Mutating a minibinder against an archaeal acetyltransferase

The target was an archaeal 2,3,4,5-tetrahydropyridine-2,6-dicarboxylate N-acetyltransferase.

Target sequence: MFLRNLKIIKSSPGKSSAAWTKKKSIPRVLYNWFLARLADMFPFAQQKQFFYRAMGIKIGKNVQILPQVFLDIFFPELITIEDNVVIGMDAFLSCHEFNPTEFRYGPITIKKNALIGARAFVLPGVVIGENSLVGAMTVVHSDVPANTLAFGSPMQFKKLSK

Starting minibinder: MEKLFSYTAPSGNYTVTGYRKDDILYVEIYSADNDPIYNLRLDPDDDEEAVLERAGPVSGRILRPVRSGFTVDAETDEDGDIVILRVSR

Folding the sequences together gives this model.
């Protein structure tokens, strides 16, 4: 059983994309947006992670975040990236989503030593277990157990050797 | 701490327990080995819905209005395993 952990703000039809304003100020989201744009100017360096930490993203030691990674601007403080994690180019980590009547948000935790493949898409409310590998272009729509390869569409799991 | 409800999946693979502590509502899912695997929390002032969910077909529903003014609404698959668990006030 692999469930996403979410909070849901209900709204009238057509207003769900703005419901985040109940939880975040507009200036804070603009601040986060600006910092994310600054981080994008640096292809790979400690300067990039300085801006991400200023947004509120929790980043451990020896983390590598490759170019063009999207990190959520609404709830960056809900992102935790533990030690030795590698996040591949163009990966997309979103702590929010919405449909016509619901704004939905939740934390993303990437446990130590995990690898997020290039262009992987991580949905809100998931935990990626330690030592796990998310294959390139995988949509992560549930928790990934520790020591596990997540790949394919629909997402499938294969235990990694030790 | 006030225990409000417990649901054990027919598979025996997990148990869902709801309880209240210091006016905070907790809903926790435990494995068969009694290890916690998921939790939901509603603070006294939360007007949001807390949800645990996955993709999958729904064939059953467990709706439990519980004491202390909140609702647990669970949708299950044909094996009785949770697909969507919603908790709100």
């Amino acid at each position: 059983m692999f469930l996403r952990n979410l909070k849901i703000i209900k709204s009238s039809p057509g207003k769900s994309s703005a419901a985040w304003t109940k939880k975040k100020s507009i200036p804070r989201v603009l601040y986060n947006w600006f910092l994310a744009r600054l981080a994008d100017m640096f292809p790979f360096a400690q300067q990039k992670q300085f801006f991400y930490r200023a947004m509120g993203i929790k980043i451990g030691k020896n983390v590598q975040i490759l170019p063009q990674v999207f990190l959520d601007i609404f709830f960056p403080e809900l992102i935790t990236i533990e030690d030795n994690v590698v996040i591949g180019m163009d990966a997309f980590l979103s702590c929010h989503e919405f449909n016509p009547t619901e704004f939905r948000y939740g934390p993303i935790t990437i446990k130590k030593n995990a690898l997020i493949g290039a262009r992987a898409f991580v949905l809100p409310g998931v935990v990626i277990g330690e030592n796990s590998l998310v294959g390139a272009m995988t949509v992560v729509h549930s928790d990934v157990p520790a020591n596990t390869l997540a790949f394919g569409s629909p997402m499938q799991f294969k235990k990694l050797s030790k | 701490m006030e225990k409000l409800f417990s649901y054990t999946a027919p598979s025996g693979n997990y148990t869902v327990t709801g309880y209240r502590k210091d006016d905070i509502l907790y809903v926790e899912i435990y494995s068969a080995d009694n290890d916690p695997i998921y939790n939901l929390r509603l603070d006294p002032d939360d007007d949001e819905e807390a949800v645990l969910e996955r993709a999958g077909p729904v064939s059953g529903r467990i709706l439990r209005p519980v004491r202390s003014g909140f609702t647990v609404d669970a949708e299950t698959d044909e094996d009785g395993d949770i697909v969507i668990l919603r908790v709100s006030r």

All structures and effects on binding described here were computed, and none was measured in an experiment.

The first mutant, L52D, had a strongly unfavorable predicted effect on binding. The binder's Leu52 had rested against target Leu3 and Asn5, whereas the mutant could not be placed reliably on the target. Aspartate is shorter and charged, and probably made a poor neighbor for the nonpolar Leu3. The starting design remained the current lead.

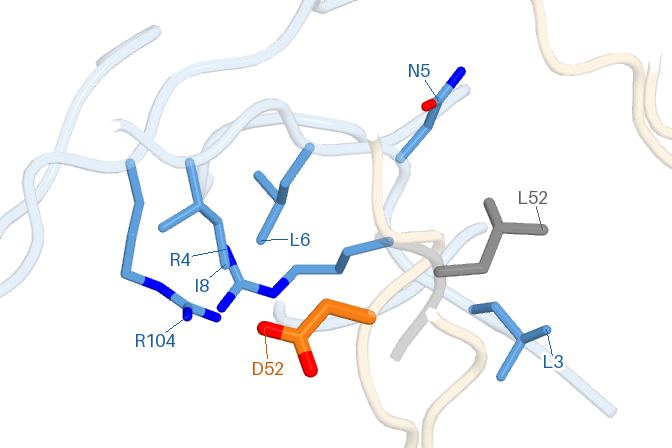
L52D near target Leu3 and Asn5, with the old side chain in gray, the new one in orange and target residues in blue. Here and below, any dashes link polar atoms that lie close in one sampled model; a bond that most other predictions lack is treated as absent in the text.

E48L rendered the binder much less sticky in the model, with no dependable bound arrangement. The binder's loop residue Glu48 had lain against target Lys7, formed a salt bridge with Lys23 and hydrogen-bonded to Tyr105. A leucine side chain can form neither bond, which likely explains the loss.

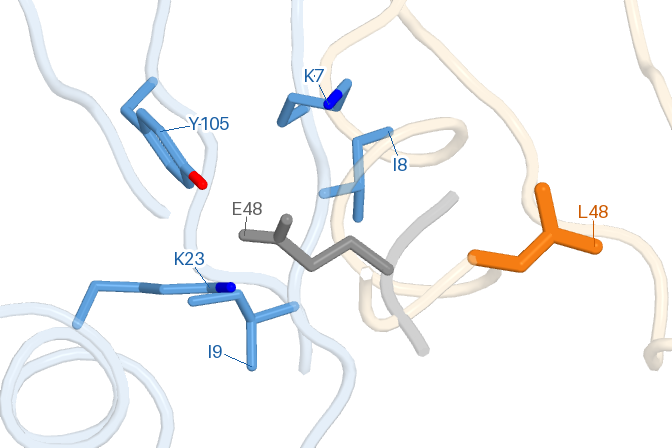
E48L with target Lys7, Lys23 and Tyr105.

After A50S+I82M, the binder was predicted to hold on far more loosely than the current lead. Its strand residue Ala50 had contacted target Lys7, and its loop residue Ile82 had only grazed target Met1 and Leu3. The mutant's placement was uncertain, and neither change could be blamed individually.

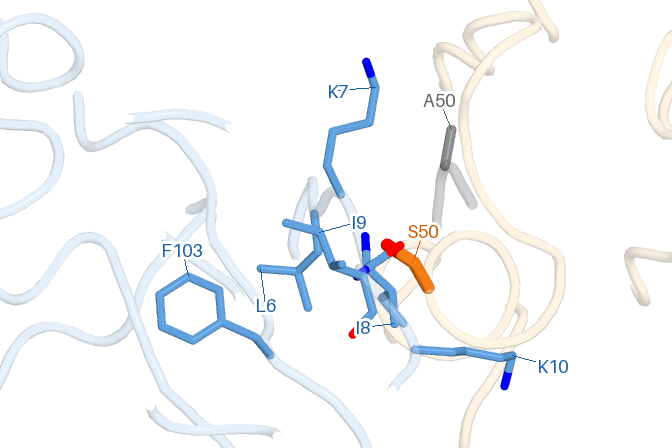
A50S with target Leu6, Lys7 and Ile8.

Given Y14F+N39D, the mutant was expected to roughly equal the current lead in binding. On the binder's second strand, Phe14 touched target Met1 as Tyr14 had, suggesting that this contact did not need the hydroxyl. Binder position 39 stayed at the fringe of target Asn5, while binder Ile29 and Tyr38 stopped leaning on Met1. The pair was not kept.

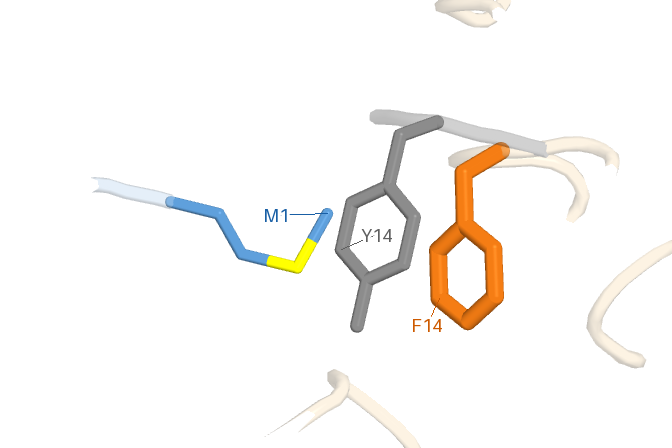
Y14F beside target Met1.

The V51A+I84S mutant was predicted to bind much less tightly and had no trustworthy docked structure. The binder's Val51 had hydrogen-bonded backbone to backbone with target Leu6 and touched Ile8. Its Ile84, on another strand, had no steady target contact, so any harm from serine there may have been indirect, perhaps through the fold. This mutant could not separate the two effects.

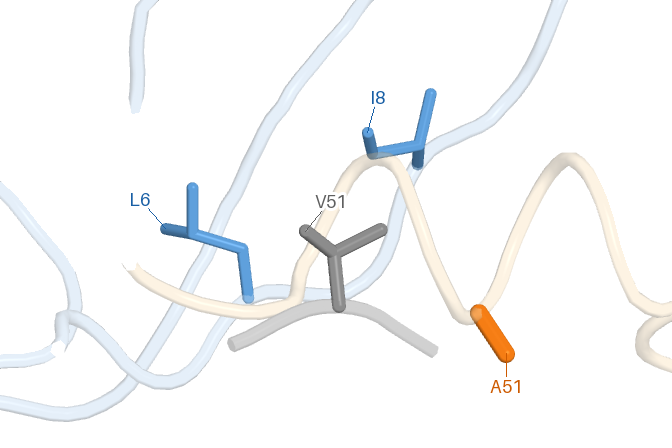
V51A with target Leu6 and Ile8.

For E48D+E49D, the computed effect on binding was favorable. The binder's Asp48 kept the bonds to target Lys23 and Tyr105 and lay against Lys7, Ile8 and Ile9. Binder Glu49 had sat close to the like-charged target Glu102, whereas Asp49 formed a salt bridge with Lys10 and preserved the backbone hydrogen bond to Ile8. Elsewhere, binder Arg86 gained a salt bridge with Glu102, and binder Tyr38 let go of target Met1. The shorter acids seemed to match the local charges better, although their separate shares were unknown. This mutant became the current lead.

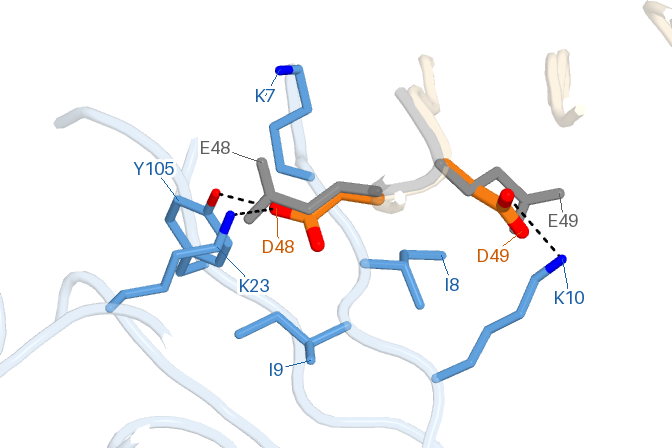
E48D+E49D with target Lys7, Ile8, Lys10, Lys23 and Tyr105.

D49V+V51F made the modelled binder far less sticky and left its position on the target in doubt. Both mutations lay on the binder's fifth strand, which paired with target Leu6 and Ile8. Valine could not replace the salt bridge from Asp49 to target Lys10, and phenylalanine may have crowded the paired strands.

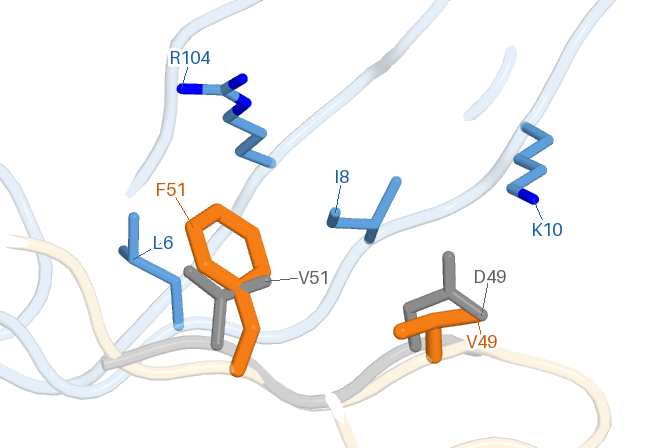
D49V+V51F with target Leu6, Ile8 and Lys10.

With Y38F, the predicted grip was much looser than the current lead's. Tyr38, on the binder's fourth strand, had nestled against target Leu3 and Asp143, hydrogen-bonding to the Leu3 backbone and to Asp143. Phe38 contacted only target Asn5. Since the two side chains differ by just a hydroxyl, that group probably anchored the ring in place.

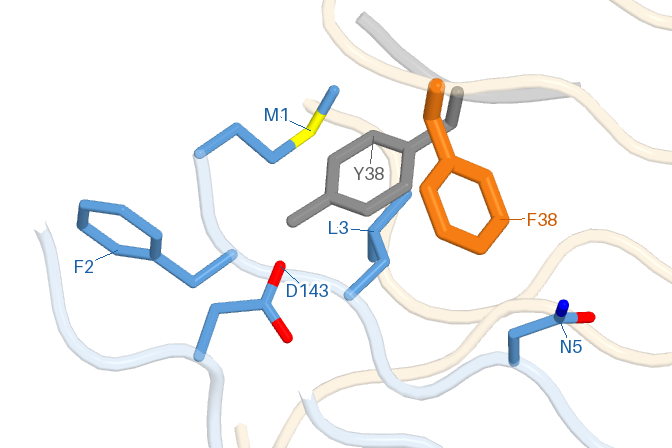
Y38F with target Leu3, Asn5 and Asp143.

V51F+E53K was expected to fall far short of the current lead, and no convincing complex emerged. The binder's Glu53 had paired its backbone with target Arg4, touched Leu6 and formed salt bridges with Arg4 and Arg104. Lysine would face both arginines with a like charge, though the bulky binder Phe51 may also have contributed.

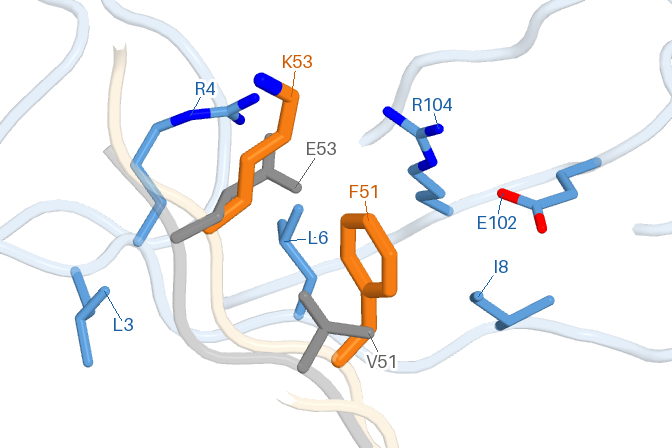
V51F+E53K with target Arg4, Leu6, Ile8 and Arg104.

The Y38T+L40E mutant likewise had much weaker predicted binding, with no well-defined placement. Threonine has a hydroxyl but is probably too short to reach target Leu3 and Asp143 as binder Tyr38 did. The other mutation added a charge on the same binder strand, where Leu40 had merely brushed target Asn5.

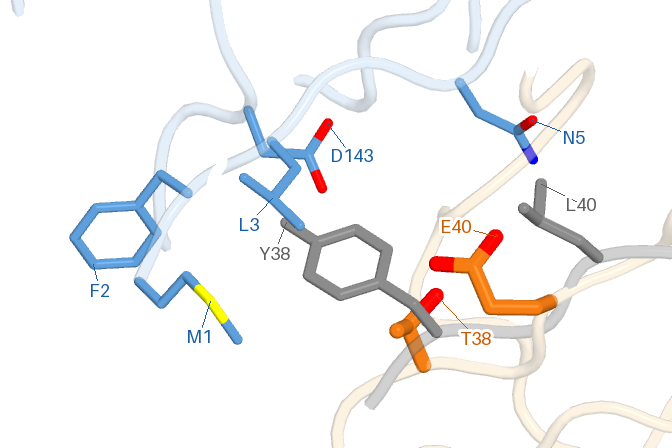
Y38T+L40E with target Leu3, Asn5 and Asp143.

D49W+V51Y was computed to be highly unfavorable for binding, and its bound geometry was unreliable. It gave up the binder's salt bridge to target Lys10 and put two large rings on the strand facing target Leu6 and Ile8. Lost charge, crowding or both could have been responsible.

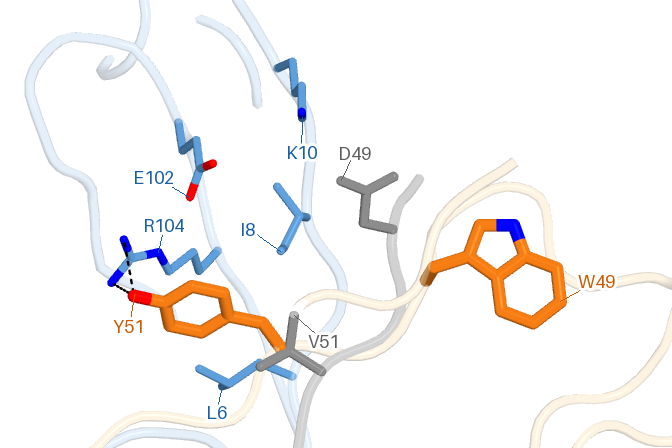
D49W+V51Y with target Leu6, Ile8 and Lys10.

E53Y left the binder far less sticky in the prediction, without a credible docking arrangement. Tyrosine removed the mild conflict between binder Glu53 and target Glu97, but it also removed the charge that had engaged target Arg4 and Arg104. This single mutation suggested that the salt bridges outweighed the nearby repulsion.

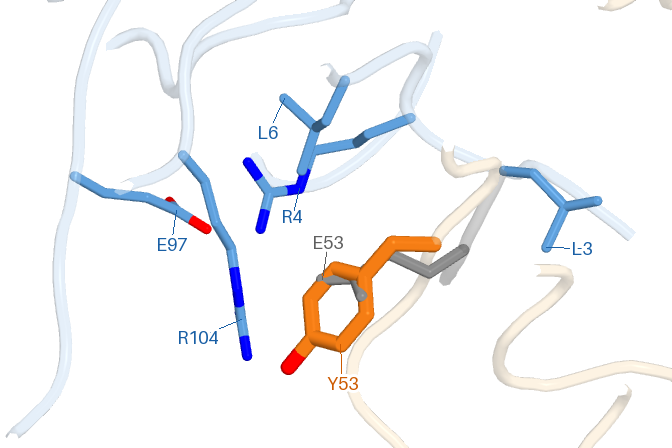
E53Y with target Arg4, Glu97 and Arg104.

After I82A+V83T, the modelled hold was much weaker and the binder's location uncertain. Binder Ile82 had only skimmed target Met1 and Leu3, and binder Val83, on the eighth strand, only Leu3. Such faint contacts did not explain so large a loss.

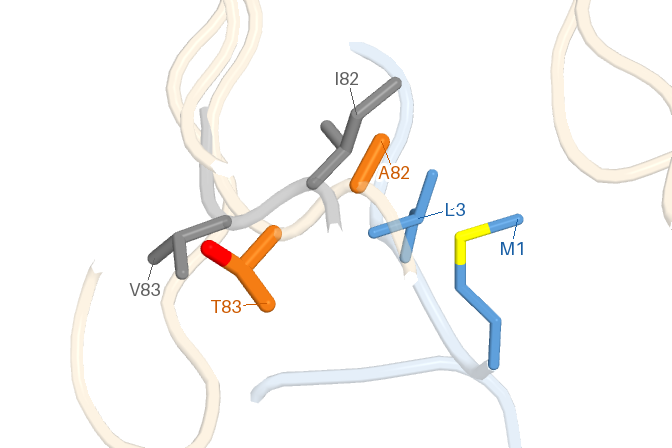
I82A+V83T near target Met1 and Leu3.

Given I29L+R89E, binding was expected to drop well below the current lead's, and the model found no secure placement. The binder's strand residue Ile29 had touched target Met1, while its terminal Arg89 had been at the edge of target Lys10. A swap between isomers and an acid near a lysine both looked mild, and the contacts offered no clear explanation.

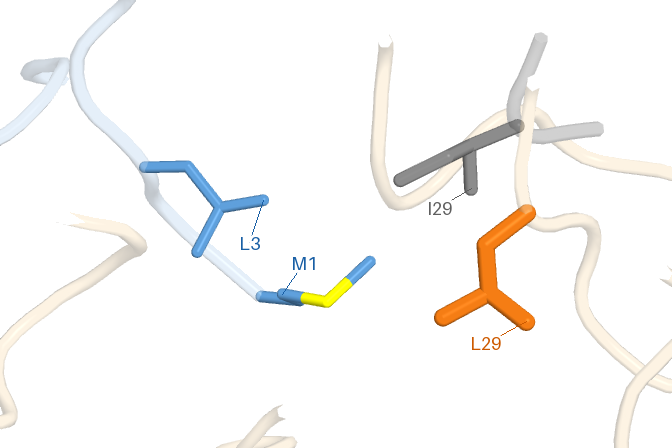
I29L with target Met1 and Leu3.

Taken alone, V51A was predicted to bind more tightly than the current lead. The binder's Ala51 kept the backbone hydrogen bond to target Leu6 but no longer touched Ile8. Binder Arg86 now settled against Ile8, despite nearing the like-charged target Lys10, and binder Ala50 lost contact with target Lys7. The smaller side chain may have made room for the arginine. The result cast suspicion on I84S in the earlier V51A+I84S mutant, although that mutant also lacked the two aspartates. V51A was kept in the new lead.

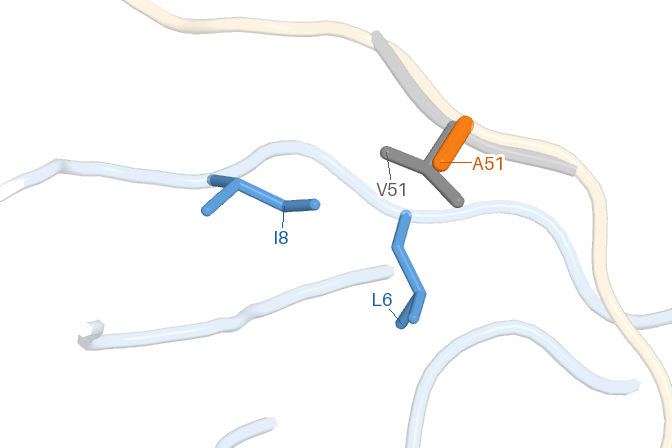
V51A with target Leu6 and Ile8.

Y38L+D49E had a strongly unfavorable predicted effect, with no reliable model of the complex. Leucine could not reproduce the hydrogen bonds from binder Tyr38 to target Leu3 and Asp143. Glutamate restored the starting residue at binder position 49, possibly at the cost of the salt bridge to target Lys10. Given the Y38F result, losing the tyrosine was a plausible main cause.

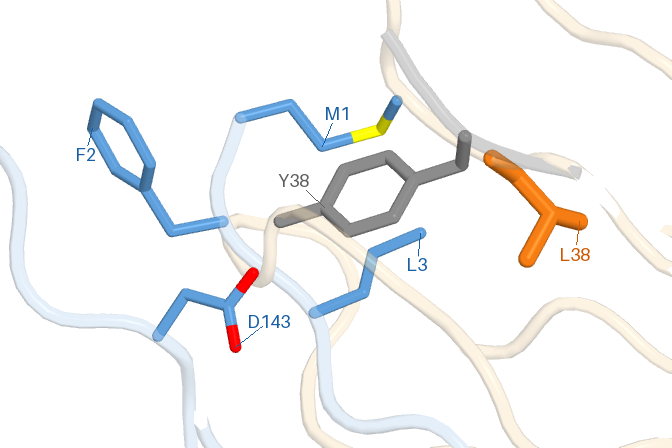
Y38L with target Leu3 and Asp143.

The best design overall carried E48D+E49D+V51A. It had a confidently modelled interface and was predicted to bind far better than the starting minibinder.

Final sequence: MEKLFSYTAPSGNYTVTGYRKDDILYVEIYSADNDPIYNLRLDPDDDDDAALERAGPVSGRILRPVRSGFTVDAETDEDGDIVILRVSR

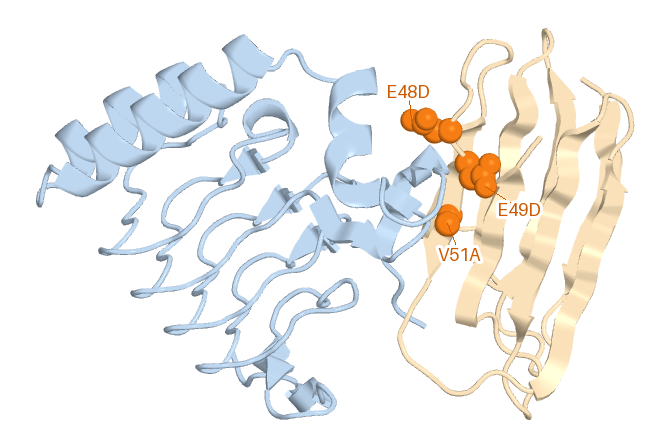
The whole final complex, with the target in pale blue, the binder in pale orange and the side chains that differ from the start as orange spheres.

For this target, the predictions favor a binder strand whose positions 49, 51 and 53 pair backbone to backbone with target Ile8, Leu6 and Arg4. They favor acids facing the target's basic residues: Asp48 toward Lys23, Asp49 toward Lys10 and Glu53 toward Arg4 and Arg104, alongside the untested Asp46 toward Lys7. Binder position 51 did best with a small alanine, with binder Arg86 reaching target Ile8 and Glu102. Around target Leu3, the predictions favor a nonpolar Leu52 on the binder and a tyrosine at 38, whose hydroxyl can bond to the Leu3 backbone and Asp143.

They disfavor removing the acid at binder position 48 or 53, putting an acid at 52 and replacing Tyr38. Aromatic rings at 51 and hydrophobic residues at 49 also fared poorly, though only in paired mutations. Binder positions with little target contact, such as 82 to 84, deserve caution too, since every mutant that altered them had much weaker predicted binding.